# Minibinder variants against a PKD domain-containing protein from Runella

Target sequence: MERGRTDTLRGIYKLLILWGLVLLMGCETFQKVDFQEERCRQAPAGTIAAAKGENLRWEFSLTGISNTVETEPIRVVWTIEGKAFAAQRVSYQFDKRGEQKITVVLTNRCLMQTTRETTITVN

Starting binder sequence: MTKAEVEEYAWNPPDDPRNRRLGAIVYRGYLEPDFAEARRKVIEYGREVGDEELARKYLELLEILQ

Here is the predicted structure of the unmutated complex.
Amino acid sequence: MERGRTDTLRGIYKLLILWGLVLLMGCETFQKVDFQEERCRQAPAGTIAAAKGENLRWEFSLTGISNTVETEPIRVVWTIEGKAFAAQRVSYQFDKRGEQKITVVLTNRCLMQTTRETTITVN
Amino acid sequence: MTKAEVEEYAWNPPDDPRNRRLGAIVYRGYLEPDFAEARRKVIEYGREVGDEELARKYLELLEILQ
């Protein structure tokens, strides 16, 4: 009398509890991932400013720098004539005249990146 | 610690508000560069949060970077 119904209900109840626990764990994990992904969806922004100095010397900097978190730093790496410079501002002496491509990569702490390029004419 | 190790530490410090803020101050001072301003900000922050011992550790990191 009690055996048939009670055993069936205990079996179903245990399965429902197990599925409930899986859903709860999944929801919490999903919320954490979505929140972190939201913070990391925006790459830093900035604009190259290039100023000609004397002779073949040029100065490069970034203007309008922004990122997802105002107090967080950004990593700035320039590539000029195949050389890398980790600095927000770079004063560079070019080896040769002509068109030169300047690349800068901005990276935030969430590893989101923005690449900017410009071409100058070194006279 | 080497300058490269200090740079990386400031970029990715222990994950708590004070270390993250101090790391950001140090890294930005290195990046600008403006070490005098970075030292001033580290000292001010240590006084603000009442943890001058932690601020002193980050001042040592700044000296290595300089």
């Amino acid at each position: 009398m009690e055996r048939g119904r009670t055993d069936t209900l205990r079996g179903i109840y245990k399965l429902l509890i197990l599925w409930g626990l899986v859903l709860l764990m999944g929801c919490e994990t999903f919320q954490k991932v979505d929140f972190q992904e939201e913070r990391c969806r925006q790459a830093p922004a900035g604009t190259i400013a290039a100023a000609k100095g004397e002779n073949l010397r040029w100065e490069f900097s970034l203007t309008g720098i922004s990122n997802t978190v105002e107090t967080e730093p950004i990593r700035v790496v320039w590539t000029i004539e195949g050389k890398a410079f980790a600095a927000q501002r770079v004063s560079y002496q070019f080896d040769k005249r002509g068109e030169q491509k300047i690349t800068v990569v901005l990276t935030n702490r969430c590893l989101m990146q923005t690449t900017r390029e410009t071409t100058i004419t070194v006279n | 610690m080497t300058k490269a190790e200090v740079e990386e530490y400031a970029w990715n410090p222990p994950d708590d508000p004070r270390n993250r803020r101090l790391g950001a101050i140090v890294y930005r001072g290195y990046l600008e560069p403006d070490f005098a301003e970075a030292r001033r900000k580290v000292i001010e922050y240590g006084r603000e949060v009442g943890d001058e011992e932690l601020a002193r550790k980050y001042l040592e990191l700044l000296e290595i970077l300089q």

All structures and effects described here were computed, and none has been confirmed by experiment.

## G23D and L31M

The binder mutations G23D and L31M, both in helix 2, were predicted to impair binding relative to the starting design. They added a carboxylate where there had been no side chain and exchanged a branched hydrophobic residue for a flexible one. Neither design was placed reliably on the target, so contacts could not explain the difference. The starting design remained the current lead.

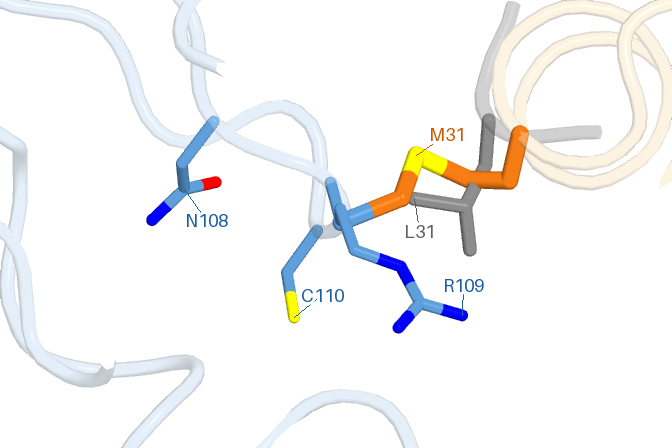
L31M near target N108, R109 and C110, with the old binder laid onto the new pose, the old side chain in gray, the new one in orange and target residues in blue. Each close-up shows one of several predicted models, with close polar atoms joined by dashes; the discussion ignores those that don't recur across predictions.

## A10V, R20K and E32D

With A10V in helix 1 and R20K and E32D in helix 2, predicted affinity was lower than for the starting design. The mutations preserved charge while altering side-chain size and reach. The binding position remained uncertain, leaving no contacts to interpret, and the variant was dropped.

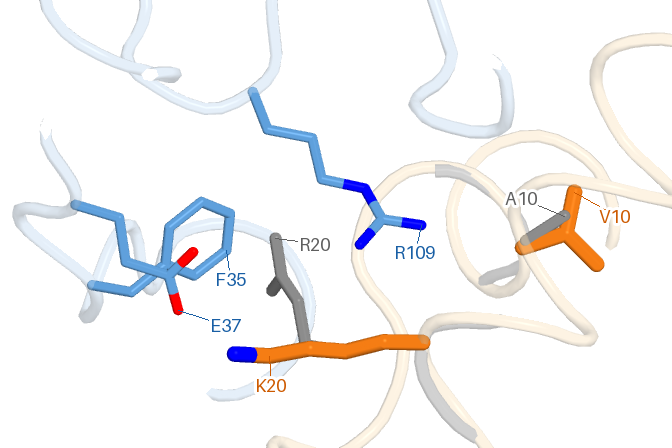
R20K and A10V with target F35, E37 and R109, the old binder laid onto the new pose.

## L31M and E32W

Combining L31M with E32W in helix 2 was predicted to improve binding greatly, and a well-defined complex appeared. Binder M31 lay against target V76, A86 and A87, and its backbone hydrogen-bonded to that of target Q88. Binder W32 rested on target I65 and Q88, with a backbone hydrogen bond to target R89.

Flexible methionine and a broad indole ring plausibly suited this largely nonpolar patch better than leucine and a charged glutamate. L31M had brought no gain alongside G23D, but neither mutation was tested alone, so the credit belonged to the pair. This variant became the current lead.

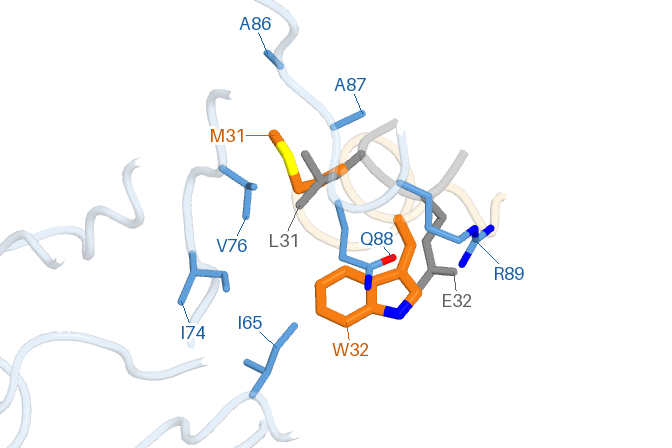
L31M and E32W with target I65, I74, V76, A86, A87, Q88 and R89.

## R20Y and M31L

Predicted affinity was much lower after R20Y and the reversion M31L, and the pose became unreliable. In the current lead, binder R20 formed a salt bridge with target E72 and a backbone hydrogen bond to target R109, though it also sat near the like charges of target R39 and R109. Tyrosine could not keep the salt bridge, and leucine may have fitted the patch around target V76 less well than methionine. Either could have been responsible, and both were discarded.

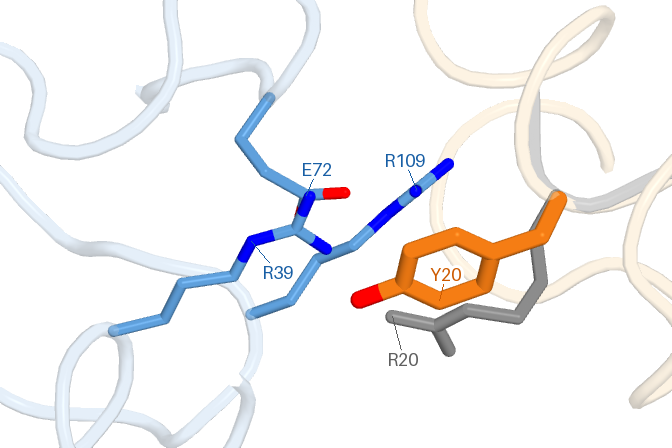
R20Y with target R39, E72 and R109, the variant laid onto the earlier design's pose.

## E8D, M31Q and W32E

The variant carrying E8D, M31Q and W32E was predicted to impair binding severely and had no dependable pose. Binder E8, in helix 1, had formed a salt bridge with target R75, which the shorter aspartate might have struggled to reach. The other mutations put polar groups where methionine and tryptophan had covered target V76 and I65, probably weakening the hydrophobic contact. The current lead was kept.

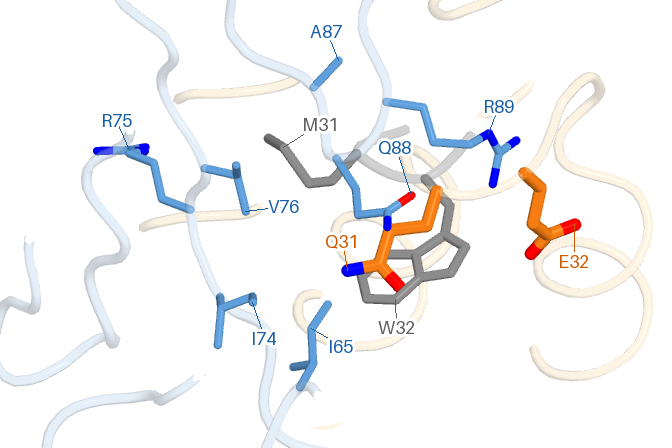
M31Q and W32E with target I65, I74, R75, V76, A87, Q88 and R89, the variant laid onto the earlier design's pose.

## E8Y and A10G

E8Y and A10G, both in helix 1, left predicted affinity far lower, with the binder's placement unresolved. Tyrosine removed the charge that had paired with target R75. Binder A10 had made a backbone hydrogen bond to target R109. Glycine could make that bond too, but its flexibility may have loosened the helix that positioned it. Neither mutation was retained.

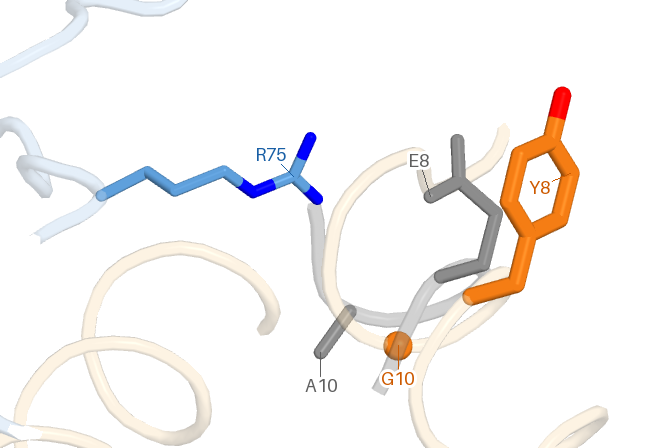
E8Y and A10G with target R75, the variant laid onto the earlier design's pose.

## E8M, R20K and R21L

Together, E8M, R20K and R21L were predicted to impair binding heavily. No credible complex formed, and the variant was set aside. Methionine could not replace the salt bridge from binder E8 to target R75. Lysine kept the charge at position 20 with a shorter reach toward target E72, while leucine replaced the long arginine that had leaned on target T71. Their separate effects could not be distinguished.

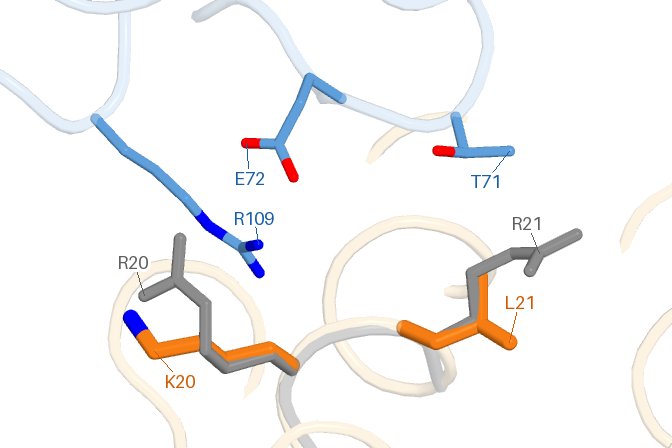
R20K and R21L with target T71, E72 and R109, the variant laid onto the earlier design's pose.

## A24V, Y27F and Y30L

Predicted affinity fell sharply with A24V, Y27F and Y30L in helix 2, and the pose was lost. Binder A24 had sat against target P73, where a branched valine may have been too bulky. Binder Y27 had lain across target P73 and R75 and hydrogen-bonded to the latter, and phenylalanine lacked its hydroxyl. Binder Y30 had no consistent target contact. The current lead stood.

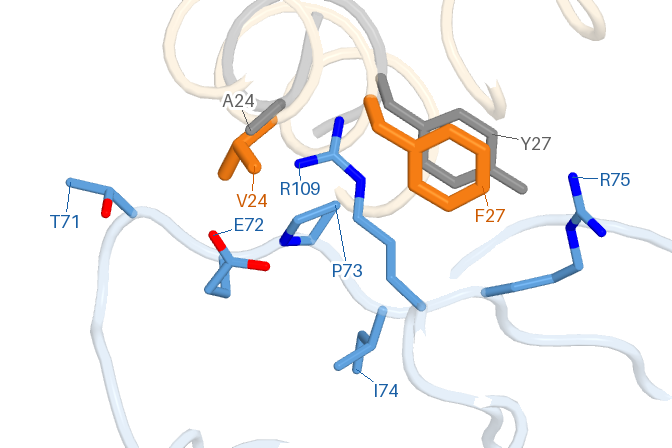
Y27F and A24V with target T71, E72, P73, I74, R75 and R109, the variant laid onto the earlier design's pose.

## A24P, Y30R and M31A

A24P, Y30R and M31A were predicted to impair binding substantially and left the docking uncertain. Proline lacks the amide hydrogen needed within a helix, so it may have distorted helix 2 where it met target P73. Alanine at position 31 removed most of the side chain that had covered target V76, A86 and A87. Y30R added charge at a position without a regular partner. All were dropped.

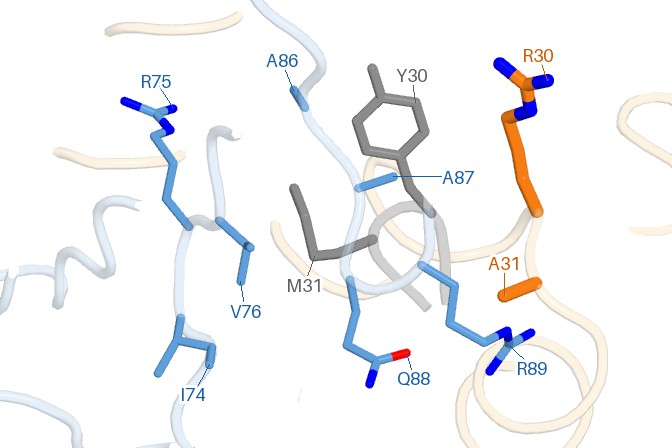
M31A and Y30R with target I74, R75, V76, A86, A87, Q88 and R89, the variant laid onto the earlier design's pose.

## A24K and Y27L

For A24K with Y27L, predicted affinity was far below that of the current lead, which stayed in place. The variant had no trustworthy pose. A long, charged lysine probably fitted poorly where alanine had met target P73, and leucine offered neither the flat ring nor the polar group that tyrosine had presented to target R75.

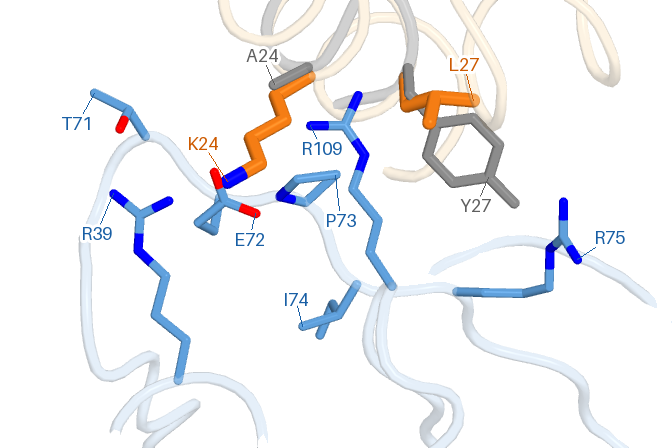
Y27L and A24K with target R39, T71, E72, P73, I74, R75 and R109, the variant laid onto the earlier design's pose.

## R21Y and M31K

The pair R21Y and M31K was predicted to impair binding markedly, and the model no longer settled on a complex. Tyrosine put a rigid ring where flexible arginine had touched target T71. Lysine resembles methionine in shape, but its charge was probably unwelcome against target V76, A86 and A87. The pair was not carried forward.

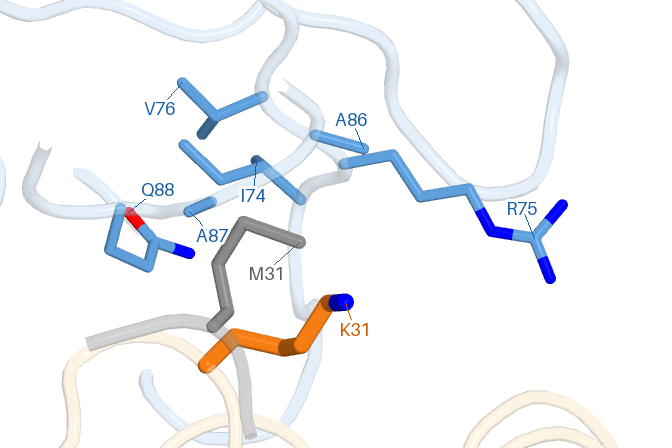
M31K with target I74, R75, V76, A86, A87 and Q88.

## A10V, R20Q and G23D

A much lower predicted affinity followed A10V, R20Q and G23D, along with an undefined pose. All three binder positions had lain near target R109: A10 and R20 made backbone hydrogen bonds to it, and G23 grazed it. Aspartate might have attracted that arginine, but added bulk at positions 10 and 23 may instead have crowded it. Glutamine also gave up the salt bridge to target E72. The current lead was unchanged.

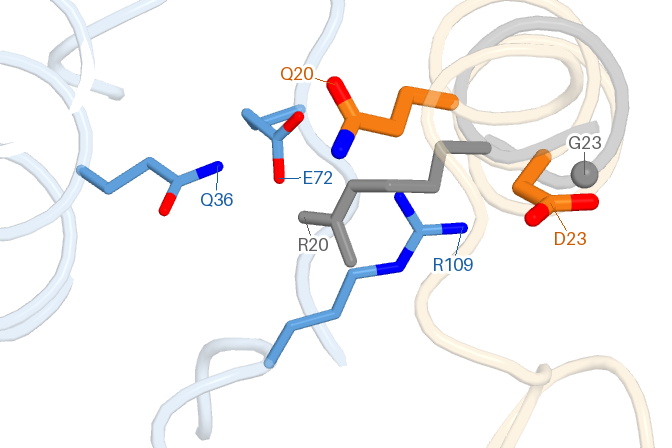
R20Q and G23D with target Q36, E72 and R109, the variant laid onto the earlier design's pose.

## R20Q and R21K

R20Q with R21K was predicted to impair binding greatly, although the complex remained defined. Binder Q20 hydrogen-bonded to target R39 and R109, relieving the like-charge pairing but losing the salt bridge to target E72. Binder K21 only brushed target T71, on which arginine had rested. The new hydrogen bonds apparently did not make up for what the arginines had provided, and the variant was dropped.

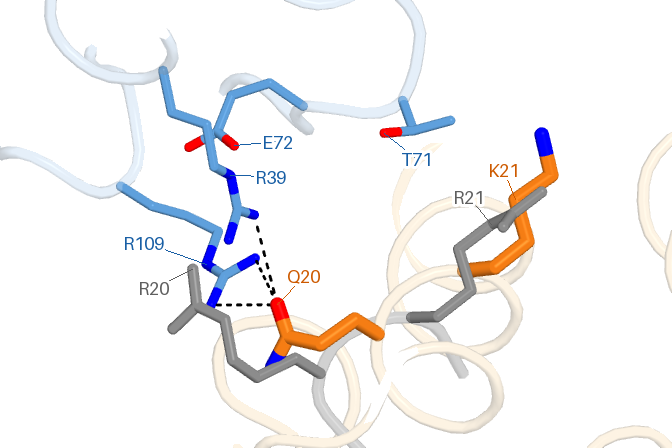
R20Q and R21K with target R39, T71, E72 and R109.

## D15Y, Y27H and P33G

Predicted affinity was far higher with D15Y, Y27H and P33G. In helix 2, binder H27 kept a ring against target P73 and R75 but lost tyrosine's hydrogen bond, which was evidently dispensable here. The other mutations lay in loops. Position 15 had no lasting target contact before or after, and G33 lost the backbone hydrogen bond that proline had made to target R89.

Elsewhere, binder E7 gained a salt bridge with target R75, and binder M31 gained contact with R75 while leaving target A87. Binder R20 lost its salt bridge with target E72 but also moved away from the like charge of target R39. The smaller ring or the altered loops may have let the binder settle better around target R75, though no single mutation could be credited. This variant became the current lead.

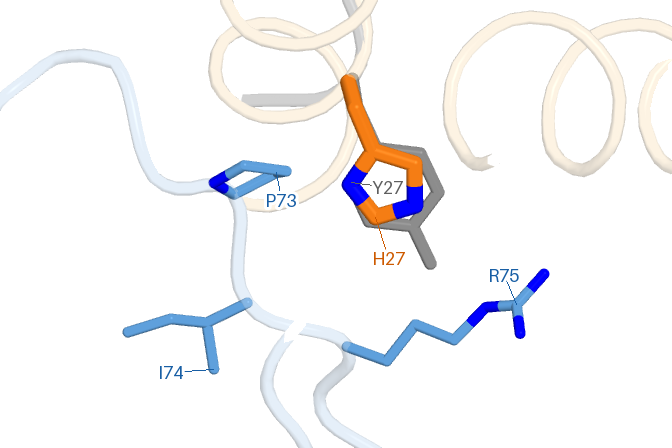
Y27H with target P73, I74 and R75.

## W11Y and A24W

Against the new current lead, W11Y and A24W were predicted to impair binding severely, leaving no reliable pose. Binder W11, in helix 1, had spanned target P73, I74, R75, N108 and R109, with a backbone hydrogen bond to R109. Tyrosine's smaller ring probably covered less of that surface, while tryptophan may have overfilled the space binder A24 occupied against target T71 and P73. Neither was kept.

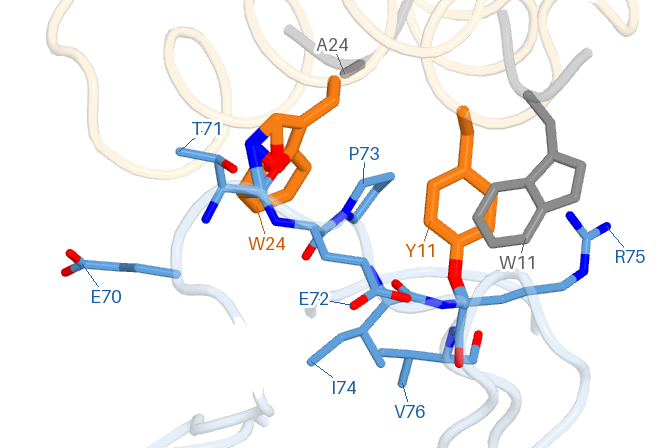
W11Y and A24W with target E70, T71, E72, P73, I74, R75 and V76.

## E8R, A24L and H27F

E8R, A24L and H27F gave a far lower predicted affinity and an uncertain placement. Arginine at position 8 replaced attraction to target R75 with likely repulsion. Leucine added bulk against target T71 and P73, and phenylalanine put a larger, nonpolar ring where histidine had met target P73 and R75. The mutations were not carried forward.

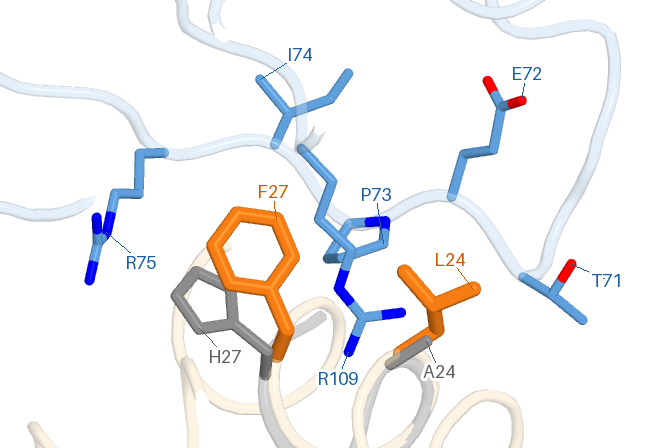
H27F and A24L with target T71, E72, P73, I74, R75 and R109, the variant laid onto the earlier design's pose.

## The final design

The best design carried D15Y, Y27H, L31M, E32W and P33G. Its predicted affinity was far higher than that of the starting design, and its interface was modelled with confidence.

Final binder sequence: MTKAEVEEYAWNPPYDPRNRRLGAIVHRGYMWGDFAEARRKVIEYGREVGDEELARKYLELLEILQ

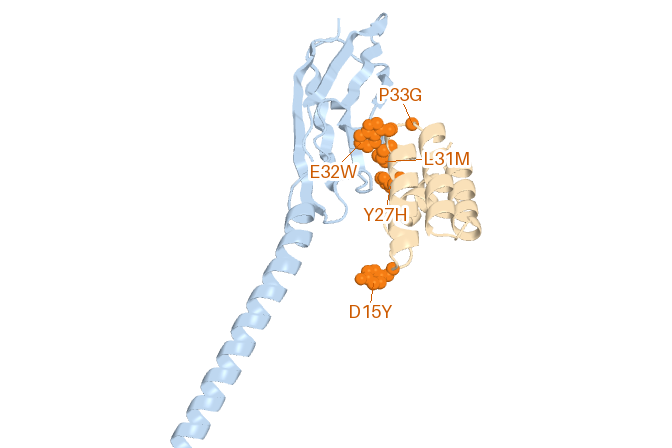
The whole final complex, with the target in pale blue, the binder in pale orange and the side chains that differ from the start as orange spheres.

## What the predictions favored

The modelled interface centered on the target loop from E70 to I74 and the strand residues R75 and V76, flanked by R109 and the patch formed by I65, A86 and Q88. Because mutations always came in groups, each preference below is an inference.

The predictions favored hydrophobic cover for that patch, supplied by methionine at binder position 31 and tryptophan at 32. Binder W11 provided another broad ring across target P73 to R75, N108 and R109. Position 24 appeared to need a small residue such as alanine, and position 27 a ring with a polar group, histidine in the best design.

Around these, binder E7 and E8 paired with target R75, binder K41 in helix 3 paired with target E70, and binder R28 hydrogen-bonded to the backbone of target E72. Of these residues, only E8 was varied. The predictions also favored keeping binder R20 against target R109, despite their like charges, and binder R21 against target T71.

The changes to avoid were those seen in variants with lower predicted affinity: bulk or proline at binder position 24, polar or shorter side chains at 31, acids at 32, purely nonpolar residues at 27, and replacement of E8, A10, W11, R20, R21 or G23.